# Side-chain swaps in a minibinder against a bacterial glycosyltransferase

The target is a bacterial family 2 glycosyltransferase, possibly a single domain of the protein.

Target sequence: MLADTRPILSVIVPVYNVEDTLSKCVDSILDQPFRDLELILVDDGSPDRSGTMCDEIAFRDSRVVVVHKANGGLSSARNAGLDIARGQFISFVDSDDWVSSDFYVENINILSHVKSLDMILLMSKRSMRTLNPRH

Its site includes two largely hydrophobic strands, Phe89 to Phe92 and Met119 to Met123, along with helices carrying Arg78 and Phe103 and an acidic loop containing Asp96 and Asp97.

Starting design, an 87-residue minibinder: LRLLIYKRSRGGRFNFQFIFGMDDPEFLAFVRANPDLFASAKNMSVEEMKEQLEKVKELVAEALRSQGKDEEAEDFVEAMDEVIESI

Predicted starting complex, target first:
């Protein structure tokens, strides 16, 4: 990141009809100790307050990018987020879910020490697998 | 390509997420064709999680083979089989 002006991580959250859960999801991402991220909220034509809430969130935090689009479903919303993502890494998070406070600090640190397609990890806290175990 | 699969267990059910790098254009094209495959999943049984991981394994291996990367596909399958068997 310091040698590149782009964020290290793009978190993509599709948003549709989630006015009751969106705030918890967003707060879990933005309040992380890991700060070098952009949060891309893709409003997929929400009929409730979700779209307005996306705009309110972006007003409060400059790391937030909002895309408003006509309803096309979750796949189209995830791809719309990918189209504008600038991060070295991508994380998809559902708008009715949340991430633990140390999730990105721990996991981005692990990924930053892997240089190639030699790492597939299954993390259940302290568990790990790689493609090339000789490393 | 850098790919992390994070598993969190709670009472015999699982949540999992993917984090992946954007620096591999062939893998990125694969993600764009399969955006739901790399989304987070919640409240899965062991069997549901194994089924999903088998699907990821098969689709990624097929993409690697179509690129002429057969040895990489075999290594990927072996790594995924170890992960699947561990749960």
């Amino acid at each position: 990141m310091l040698a590149d002006t782009r964020p290290i991580l793009s978190v993509i959250v599709p948003v549709y009809n989630v006015e009751d859960t969106l705030s918890k999801c967003v707060d879990s991402i933005l309040d992380q100790p890991f700060r070098d991220l952009e949060l891309i909220l893709v409003d997929d034509g929400s009929p409730d307050r979700s779209g307005t809430m996306c705009d309110e969130i972006a007003f409060r935090d400059s790391r937030v990018v909002v895309v408003h689009k006509a309803n096309g479903g979750l796949s189209s919303a995830r791809n719309a987020g990918l189209d504008i993502a600038r991060g070295q890494f991508i994380s998809f998070v559902d708008s009715d879910d949340w991430v633990s406070s140390d999730f990105y600090v721990e996991n981005i640190n692990i990924l930053s020490h892997v240089k190639s397609l030699d790492m597939i990890l299954l993390m259940s806290k302290r568990s790990m697998r790689t493609l090339n175990p000789r490393h | 390509l850098r790919l992390l699969i994070y598993k969190r267990s709670r009472g015999g059910r699982f949540n999992f997420q993917f984090i992946f790098g954007m620096d591999d254009p062939e893998f990125l094209a694969f993600v764009r064709a399969n955006p739901d495959l790399f989304a987070s999943a919640k409240n899965m049984s062991v069997e549901e999680m194994k089924e999903q991981l088998e699907k990821v394994k098969e689709l990624v291996a097929e993409a690697l083979r179509s690129q002429g990367k057969d040895e990489e596909a075999e290594d990927f399958v072996e790594a995924m089989d170890e992960v699947i068997e561990s749960i």

All structures and binding outcomes here come from computational prediction, and none is measured. Each mutant is compared with the reference, the best design so far. Swaps always name binder residues, and the residues they contact belong to the target.

## Ser40Asn and Ala79Met

Loop residue Ser40 grazes the target near Phe92, while helical Ala79 rests on Leu131. Computed binding goes down sharply. The mutant cannot be placed reliably; one of these positions may lack room for a larger side chain.

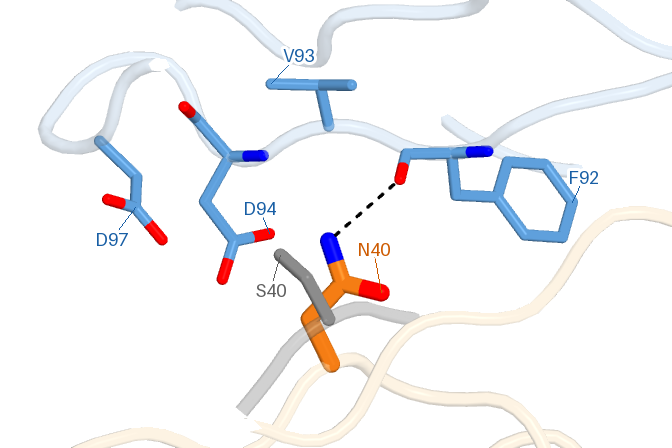
Ser40Asn near target Phe92, Val93, Asp94 and Asp97, with the old side chain gray, the new one orange and target residues blue. Here and below, any dashes link polar atoms that lie close in one sampled model; the description keeps to bonds found in a majority of the models.

## Lys42Asn and Met80Phe

Lys42 forms a salt bridge with target Asp96 and hydrogen-bonds to its backbone, and Met80 lies against Ile120. The modelled interaction gets weaker. Asn42 hydrogen-bonds to Asp97, while Phe80 has no lasting contact. Losing a positive charge beside the acidic loop is a plausible cause.

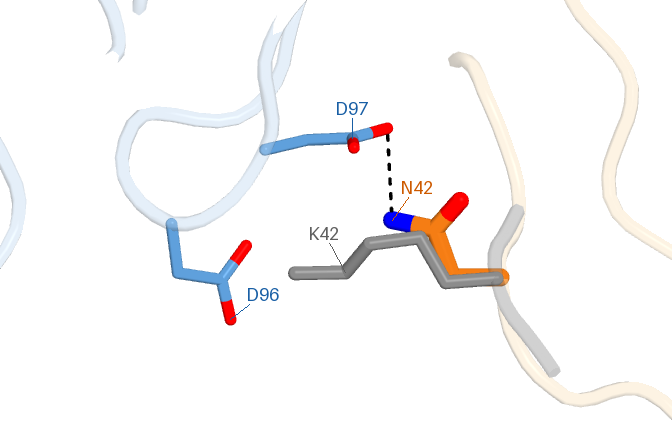
Lys42Asn beside target Asp96 and Asp97.

## Arg2Tyr and Leu4Val

In the binder's first strand, Arg2 touches target Phe89 and bonds to the backbone of Leu111 and Val114. Leu4 nestles among Asn107, Leu111, Leu121 and Met123. The mutant comes out far behind in the prediction. The binder shifts, Tyr2 meets Leu111 and Ile120, and Val4 keeps only Asn107. Lost hydrogen bonds and a shorter hydrophobic side chain may both contribute.

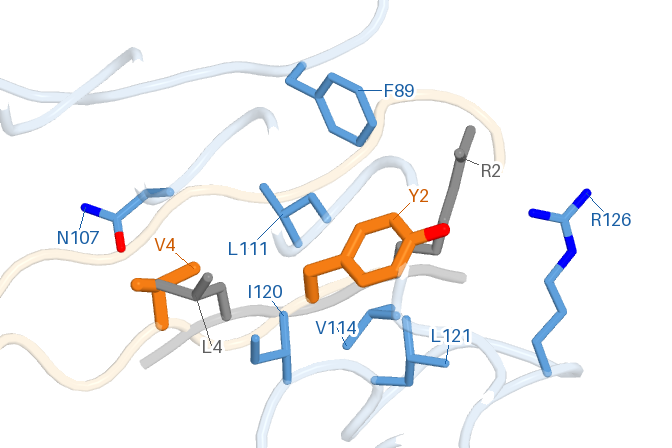
Arg2Tyr and Leu4Val with target Phe89, Asn107, Leu111, Val114 and Ile120.

## Phe38Trp and Val83Tyr

Loop residue Phe38 leans on target Phe92, and helical Val83 on Leu122. This mutant is expected to be a much weaker binder. Trp38 retains Phe92, Tyr83 meets Leu131 instead, and binder Lys42 loses its bond to the Asp96 backbone. The added bulk may fit poorly.

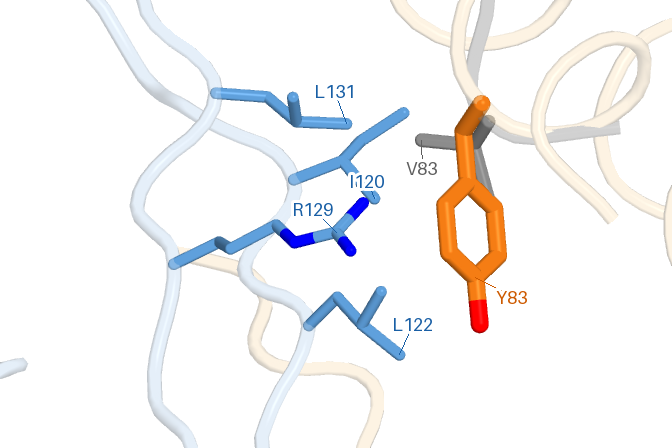
Val83Tyr with target Ile120, Leu122, Arg129 and Leu131.

## Asp23Glu and Arg32Ala

Loop residue Asp23 has no stable partner. Arg32, in the binder's first helix, pairs with target Asp83 and contacts Asn79 and Leu82. Computed binding drops steeply. No dependable pose emerges, possibly because alanine supplies neither the charge nor the reach of arginine.

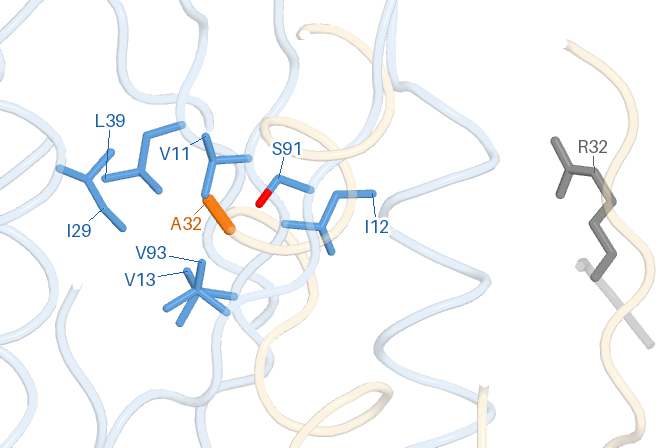
Arg32Ala laid onto the earlier pose, with target residues including Val11, Ile12, Ser91 and Val93.

## Arg32Leu and Asp36Asn

Arg32 and Asp36 form salt bridges with target Asp83 and Arg78, respectively. The modelled interaction gets much weaker, and the binder's placement is uncertain. Both swaps remove a charge, which suggests that this target helix needs complementary charges, although neither swap is tested alone.

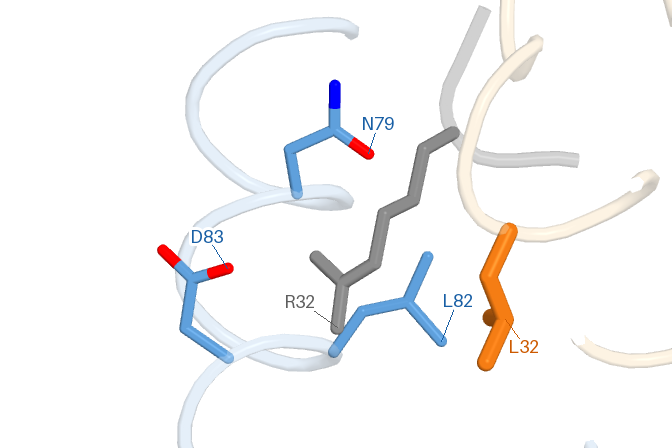
Arg32Leu laid onto the earlier pose, near target Asn79, Leu82 and Asp83.

## Arg2Lys and Ser86Ala

Arg2 sits against target Phe89 and Val114, while helical Ser86 only brushes Leu122. Computed binding is about unchanged, and the starting design remains the reference. Lys2 keeps Phe89 but loses the bonds to the target backbone, and Ala86 skims Arg129. A new salt bridge from binder Asp23 to target Arg6 may compensate.

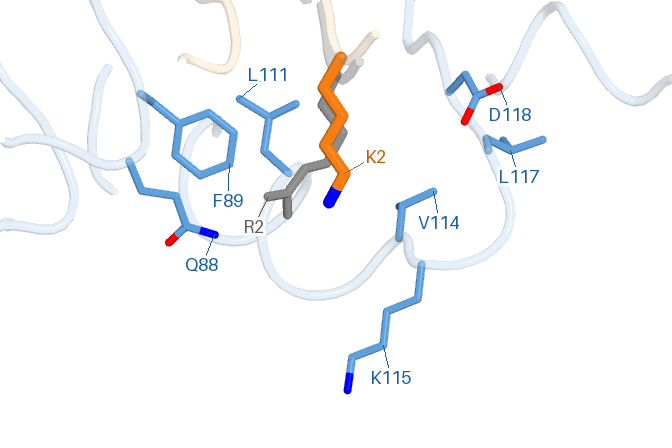
Arg2Lys with target Phe89, Leu111, Val114 and their neighbours.

## Leu3Ile and Phe76Met

Leu3 lightly touches the target strand around Met119, and helical Phe76 presses on Ile120. The mutant falls behind in the prediction. Ile3 settles against Met119, but Met76 finds no steady partner. A flexible chain may cover this hydrophobic surface less well than a ring.

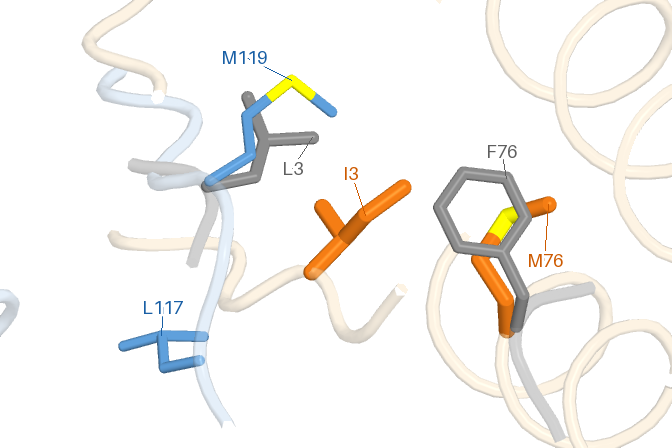
Leu3Ile and Phe76Met near target Leu117 and Met119, with the old binder laid onto the new pose.

## Lys7Val, Ser9Arg, Lys42Arg and Met80Val

Lys7 touches target Leu122 and pairs backbones with Met123, while Ser9 grazes Ser124. Lys42 bridges to Asp96, and Met80 contacts Ile120. Computed binding goes up, and all four swaps enter the reference.

Arg42 keeps the bond to the Asp96 backbone and forms its salt bridge with Asp97. Val7 and Arg9 make only faint contacts, and Val80 none that persists. Arginine's broad charged group may suit the acidic loop, and valine generally favors strands, which could help at position 7. The contributions cannot be separated.

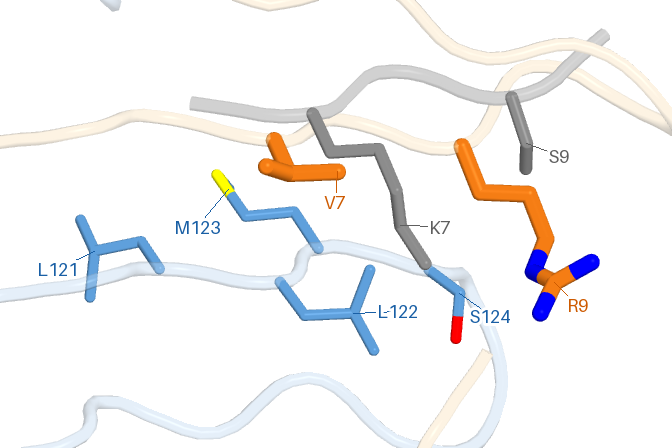
Lys7Val and Ser9Arg along target Leu121 to Ser124.

## Phe20Glu and Glu82Ile

Phe20, in the binder's second strand, pairs backbones with target Ile90 and covers Ile90 and Phe92. Helical Glu82 has no consistent contact. The mutant is expected to be a far weaker binder. It has no reliable pose, and a charge on that hydrophobic patch seems the likelier culprit.

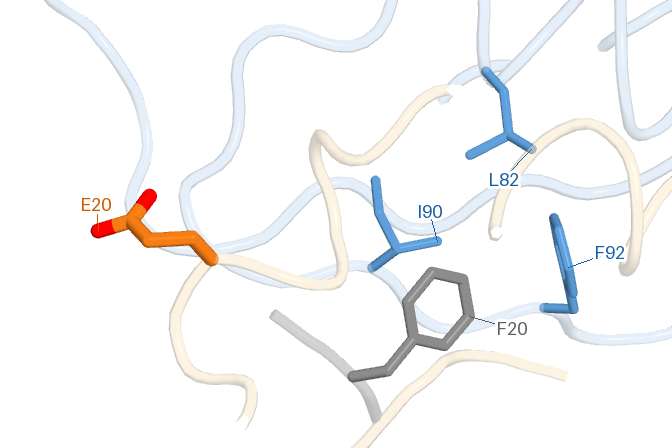
Phe20Glu laid onto the earlier pose, with target Leu82, Ile90 and Phe92.

## Tyr6Ile, Val7Phe, Arg9Ser and Ser86Ala

Tyr6 rests on target Phe103, Val7 and Arg9 skim the stretch from Leu122 to Ser124, and Ser86 has no regular partner. The modelled interaction weakens. Ile6 touches Phe103 and Asn107, Phe7 gains packing and backbone bonds around Leu122, and Ser9 and Ala86 are unengaged. However, binder Ile19 loses target Phe89 and Ile108, so gains on one strand may come at the other's expense.

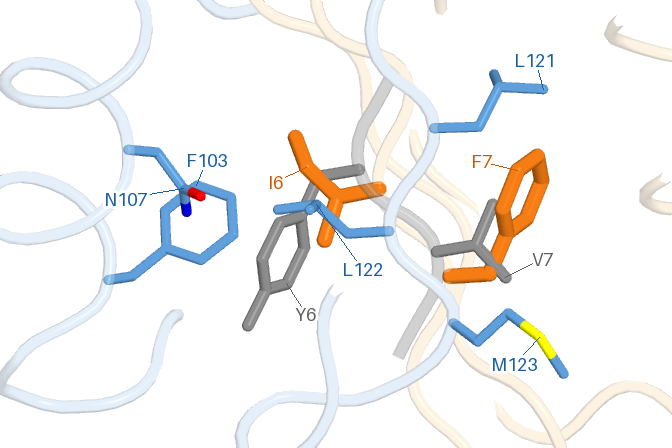
Val7Phe and Tyr6Ile with target Phe103, Asn107 and Leu121 to Met123.

## Arg10Val and Gln17Arg

Arg10 makes no lasting contact, while Gln17, in the second strand, lies on target Phe103. The mutant comes out ahead in the prediction and becomes the reference. Arg17 keeps Phe103, touches Val99, bonds to the Trp98 backbone and forms a salt bridge with Asp97. Val10 is unengaged, so the gain probably reflects arginine spanning the hydrophobic surface and the acidic loop, though an indirect effect of Val10 remains possible.

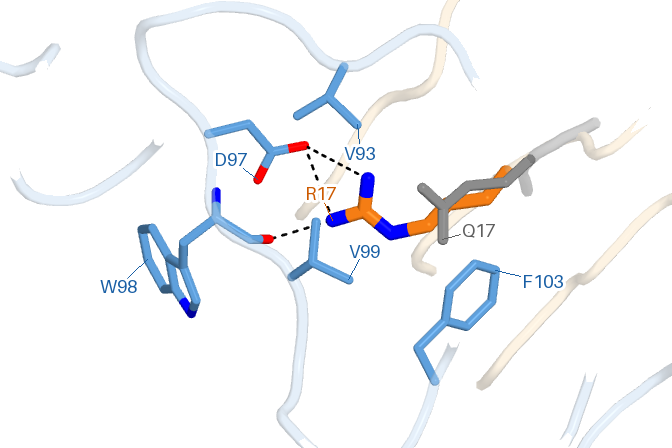
Gln17Arg with target Val93, Asp97, Trp98, Val99 and Phe103.

## Arg17Asp and Glu82Tyr

Arg17 pairs with target Asp97, and in this reference Glu82 pairs with Arg129. Computed binding falls a long way. Asp17 retains only Phe103, and Tyr82 hardly reaches Arg129. Both salt bridges are gone, and the acidic loop may also repel the new aspartate.

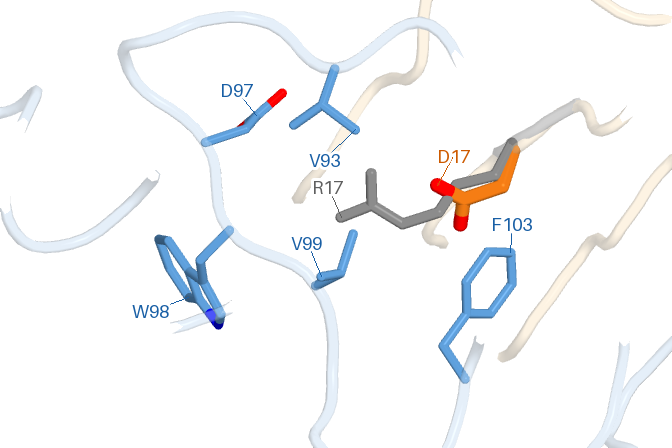
Arg17Asp with target Asp97, Trp98, Val99 and Phe103.

## Tyr6Arg and Phe18Ile

Tyr6 contacts target Phe103 and Leu122, while Phe18 brushes Ile90 and Ser91. The modelled interaction gets stronger, and both swaps are carried forward. Arg6 keeps Leu122 and adds a salt bridge with Glu106 and a hydrogen bond to Asn107. Ile18 remains marginal, and binder Leu4 picks up target Ile110. The new polar links to the helix are a likely explanation, though neither swap is isolated.

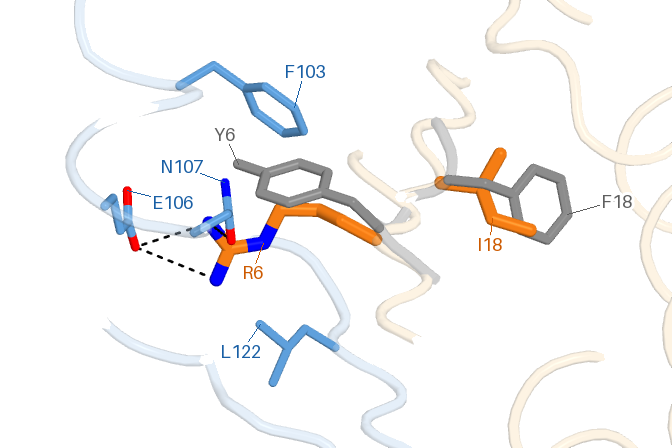
Tyr6Arg and Phe18Ile with target Phe103, Glu106, Asn107 and Leu122.

## Asn15Asp and Leu28Arg

Neither Asn15, in the second strand, nor Leu28, in the first helix, steadily touches the target. The mutant is expected to be a weaker binder. The new residues also lack partners, while binder Met22, Arg32 and Phe76 lose packing against Gln88, Leu82 and Leu131, respectively. The effect appears to be indirect.

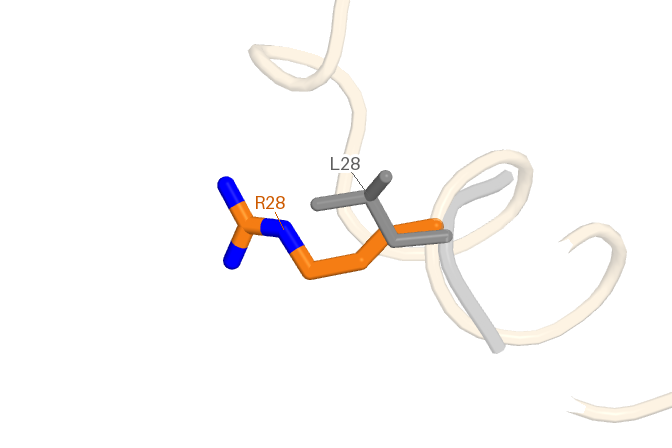
Leu28Arg, with no target residue close enough to draw.

## Phe14Tyr and Ser45Thr

Strand residue Phe14 and loop residue Ser45 have no persistent target contacts. Computed binding goes down heavily. The mutant has no trustworthy pose, and the contacts do not explain why such conservative swaps cost so much.

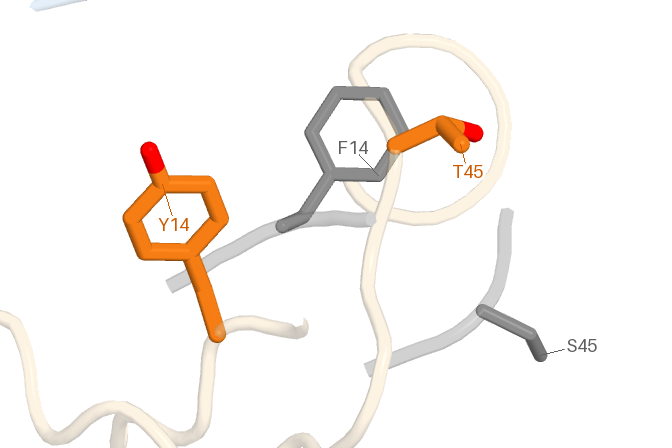
Phe14Tyr and Ser45Thr laid onto the earlier pose, with no target residue in drawing range.

## Leu28Arg and Asn43Asp

Leu28 and third-strand Asn43 both lack steady target partners. The mutant comes out behind in the prediction. Arg28 bonds to the target Leu82 backbone, Asp43 stays unengaged, and binder Asp23 bridges to target Arg6. Meanwhile binder Arg2, Met22 and Arg32 lose packing. The last two losses occur in both Leu28Arg mutants, hinting that this arginine disturbs existing contacts.

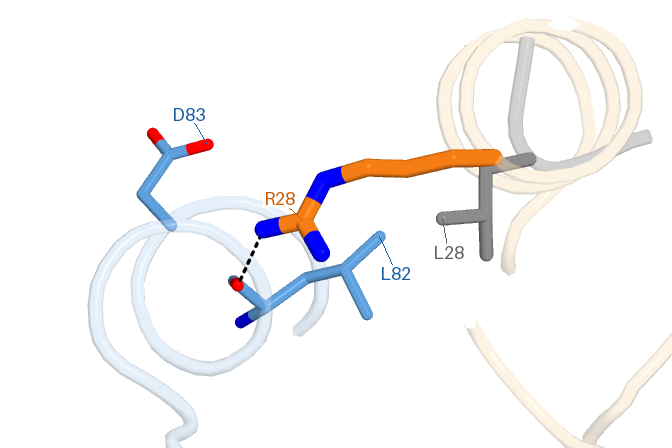
Leu28Arg beside target Leu82 and Asp83.

## Leu1Ile, Arg9Tyr, Arg17His and Arg32Ala

Leu1 pairs backbones with target Asp118 and touches Met119, while Arg9 has no stable contact. Arg17 and Arg32 bridge to Asp97 and Asp83, respectively. The modelled interaction becomes far weaker. The binder shifts, and none of the new residues holds on to the target. Removing both salt bridges probably accounts for much of the loss.

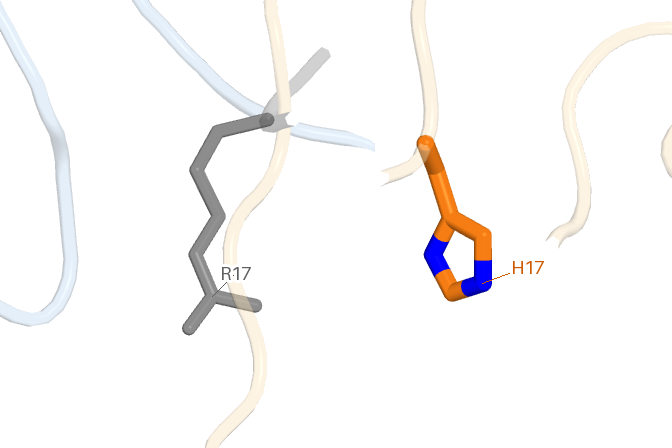
Arg17His, with the old binder laid onto the new pose and no target residue near enough to draw.

## The final design

The best design is the reference reached with Tyr6Arg and Phe18Ile, which also carries Lys7Val, Ser9Arg, Arg10Val, Gln17Arg, Lys42Arg and Met80Val. It comes out far ahead of the start in the prediction, with a confidently modelled interface.

Final sequence: LRLLIRVRRVGGRFNFRIIFGMDDPEFLAFVRANPDLFASARNMSVEEMKEQLEKVKELVAEALRSQGKDEEAEDFVEAVDEVIESI

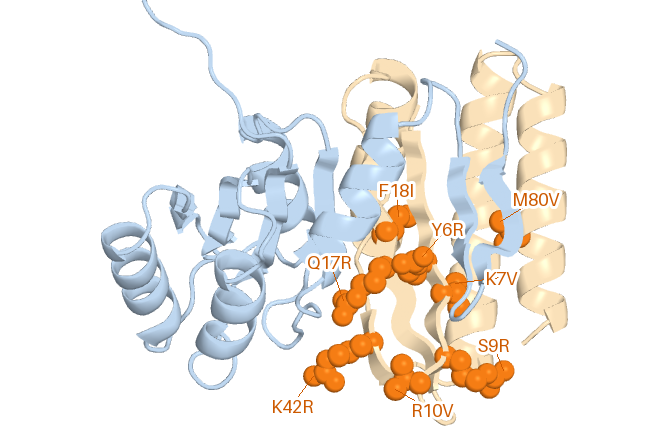
The final complex, with the target pale blue, the binder pale orange and side chains that differ from the start as orange spheres.

## What this target wants from a binder

The predictions favor backbone pairing with both target strands, supported by hydrophobic side chains. The binder's first strand runs along target Asp118 to Leu122, with Leu4 against the helix at Ile110 and Leu111. On its second strand, Ile19 sits among target Phe89, Phe103 and Ile108, and Phe20 covers Ile90 and Phe92. Binder Phe38, Phe76, Ala79 and Val83 extend the packing.

Around this core, the predictions favor complementary charges. Binder arginines at 17 and 42 reach target Asp97, Arg6 reaches Glu106, and Arg32 reaches Asp83. Binder Asp36 and Glu82 answer target Arg78 and Arg129. Position 2 appears to accept either arginine or lysine.

The predictions disfavor mutants that remove these charges, put an acid at binder position 17 or 20, shorten Leu4, replace the Phe76 ring, add bulk at 38, 40, 79 or 83, or place arginine at 28. Because every mutant combines swaps, each of these preferences remains an inference.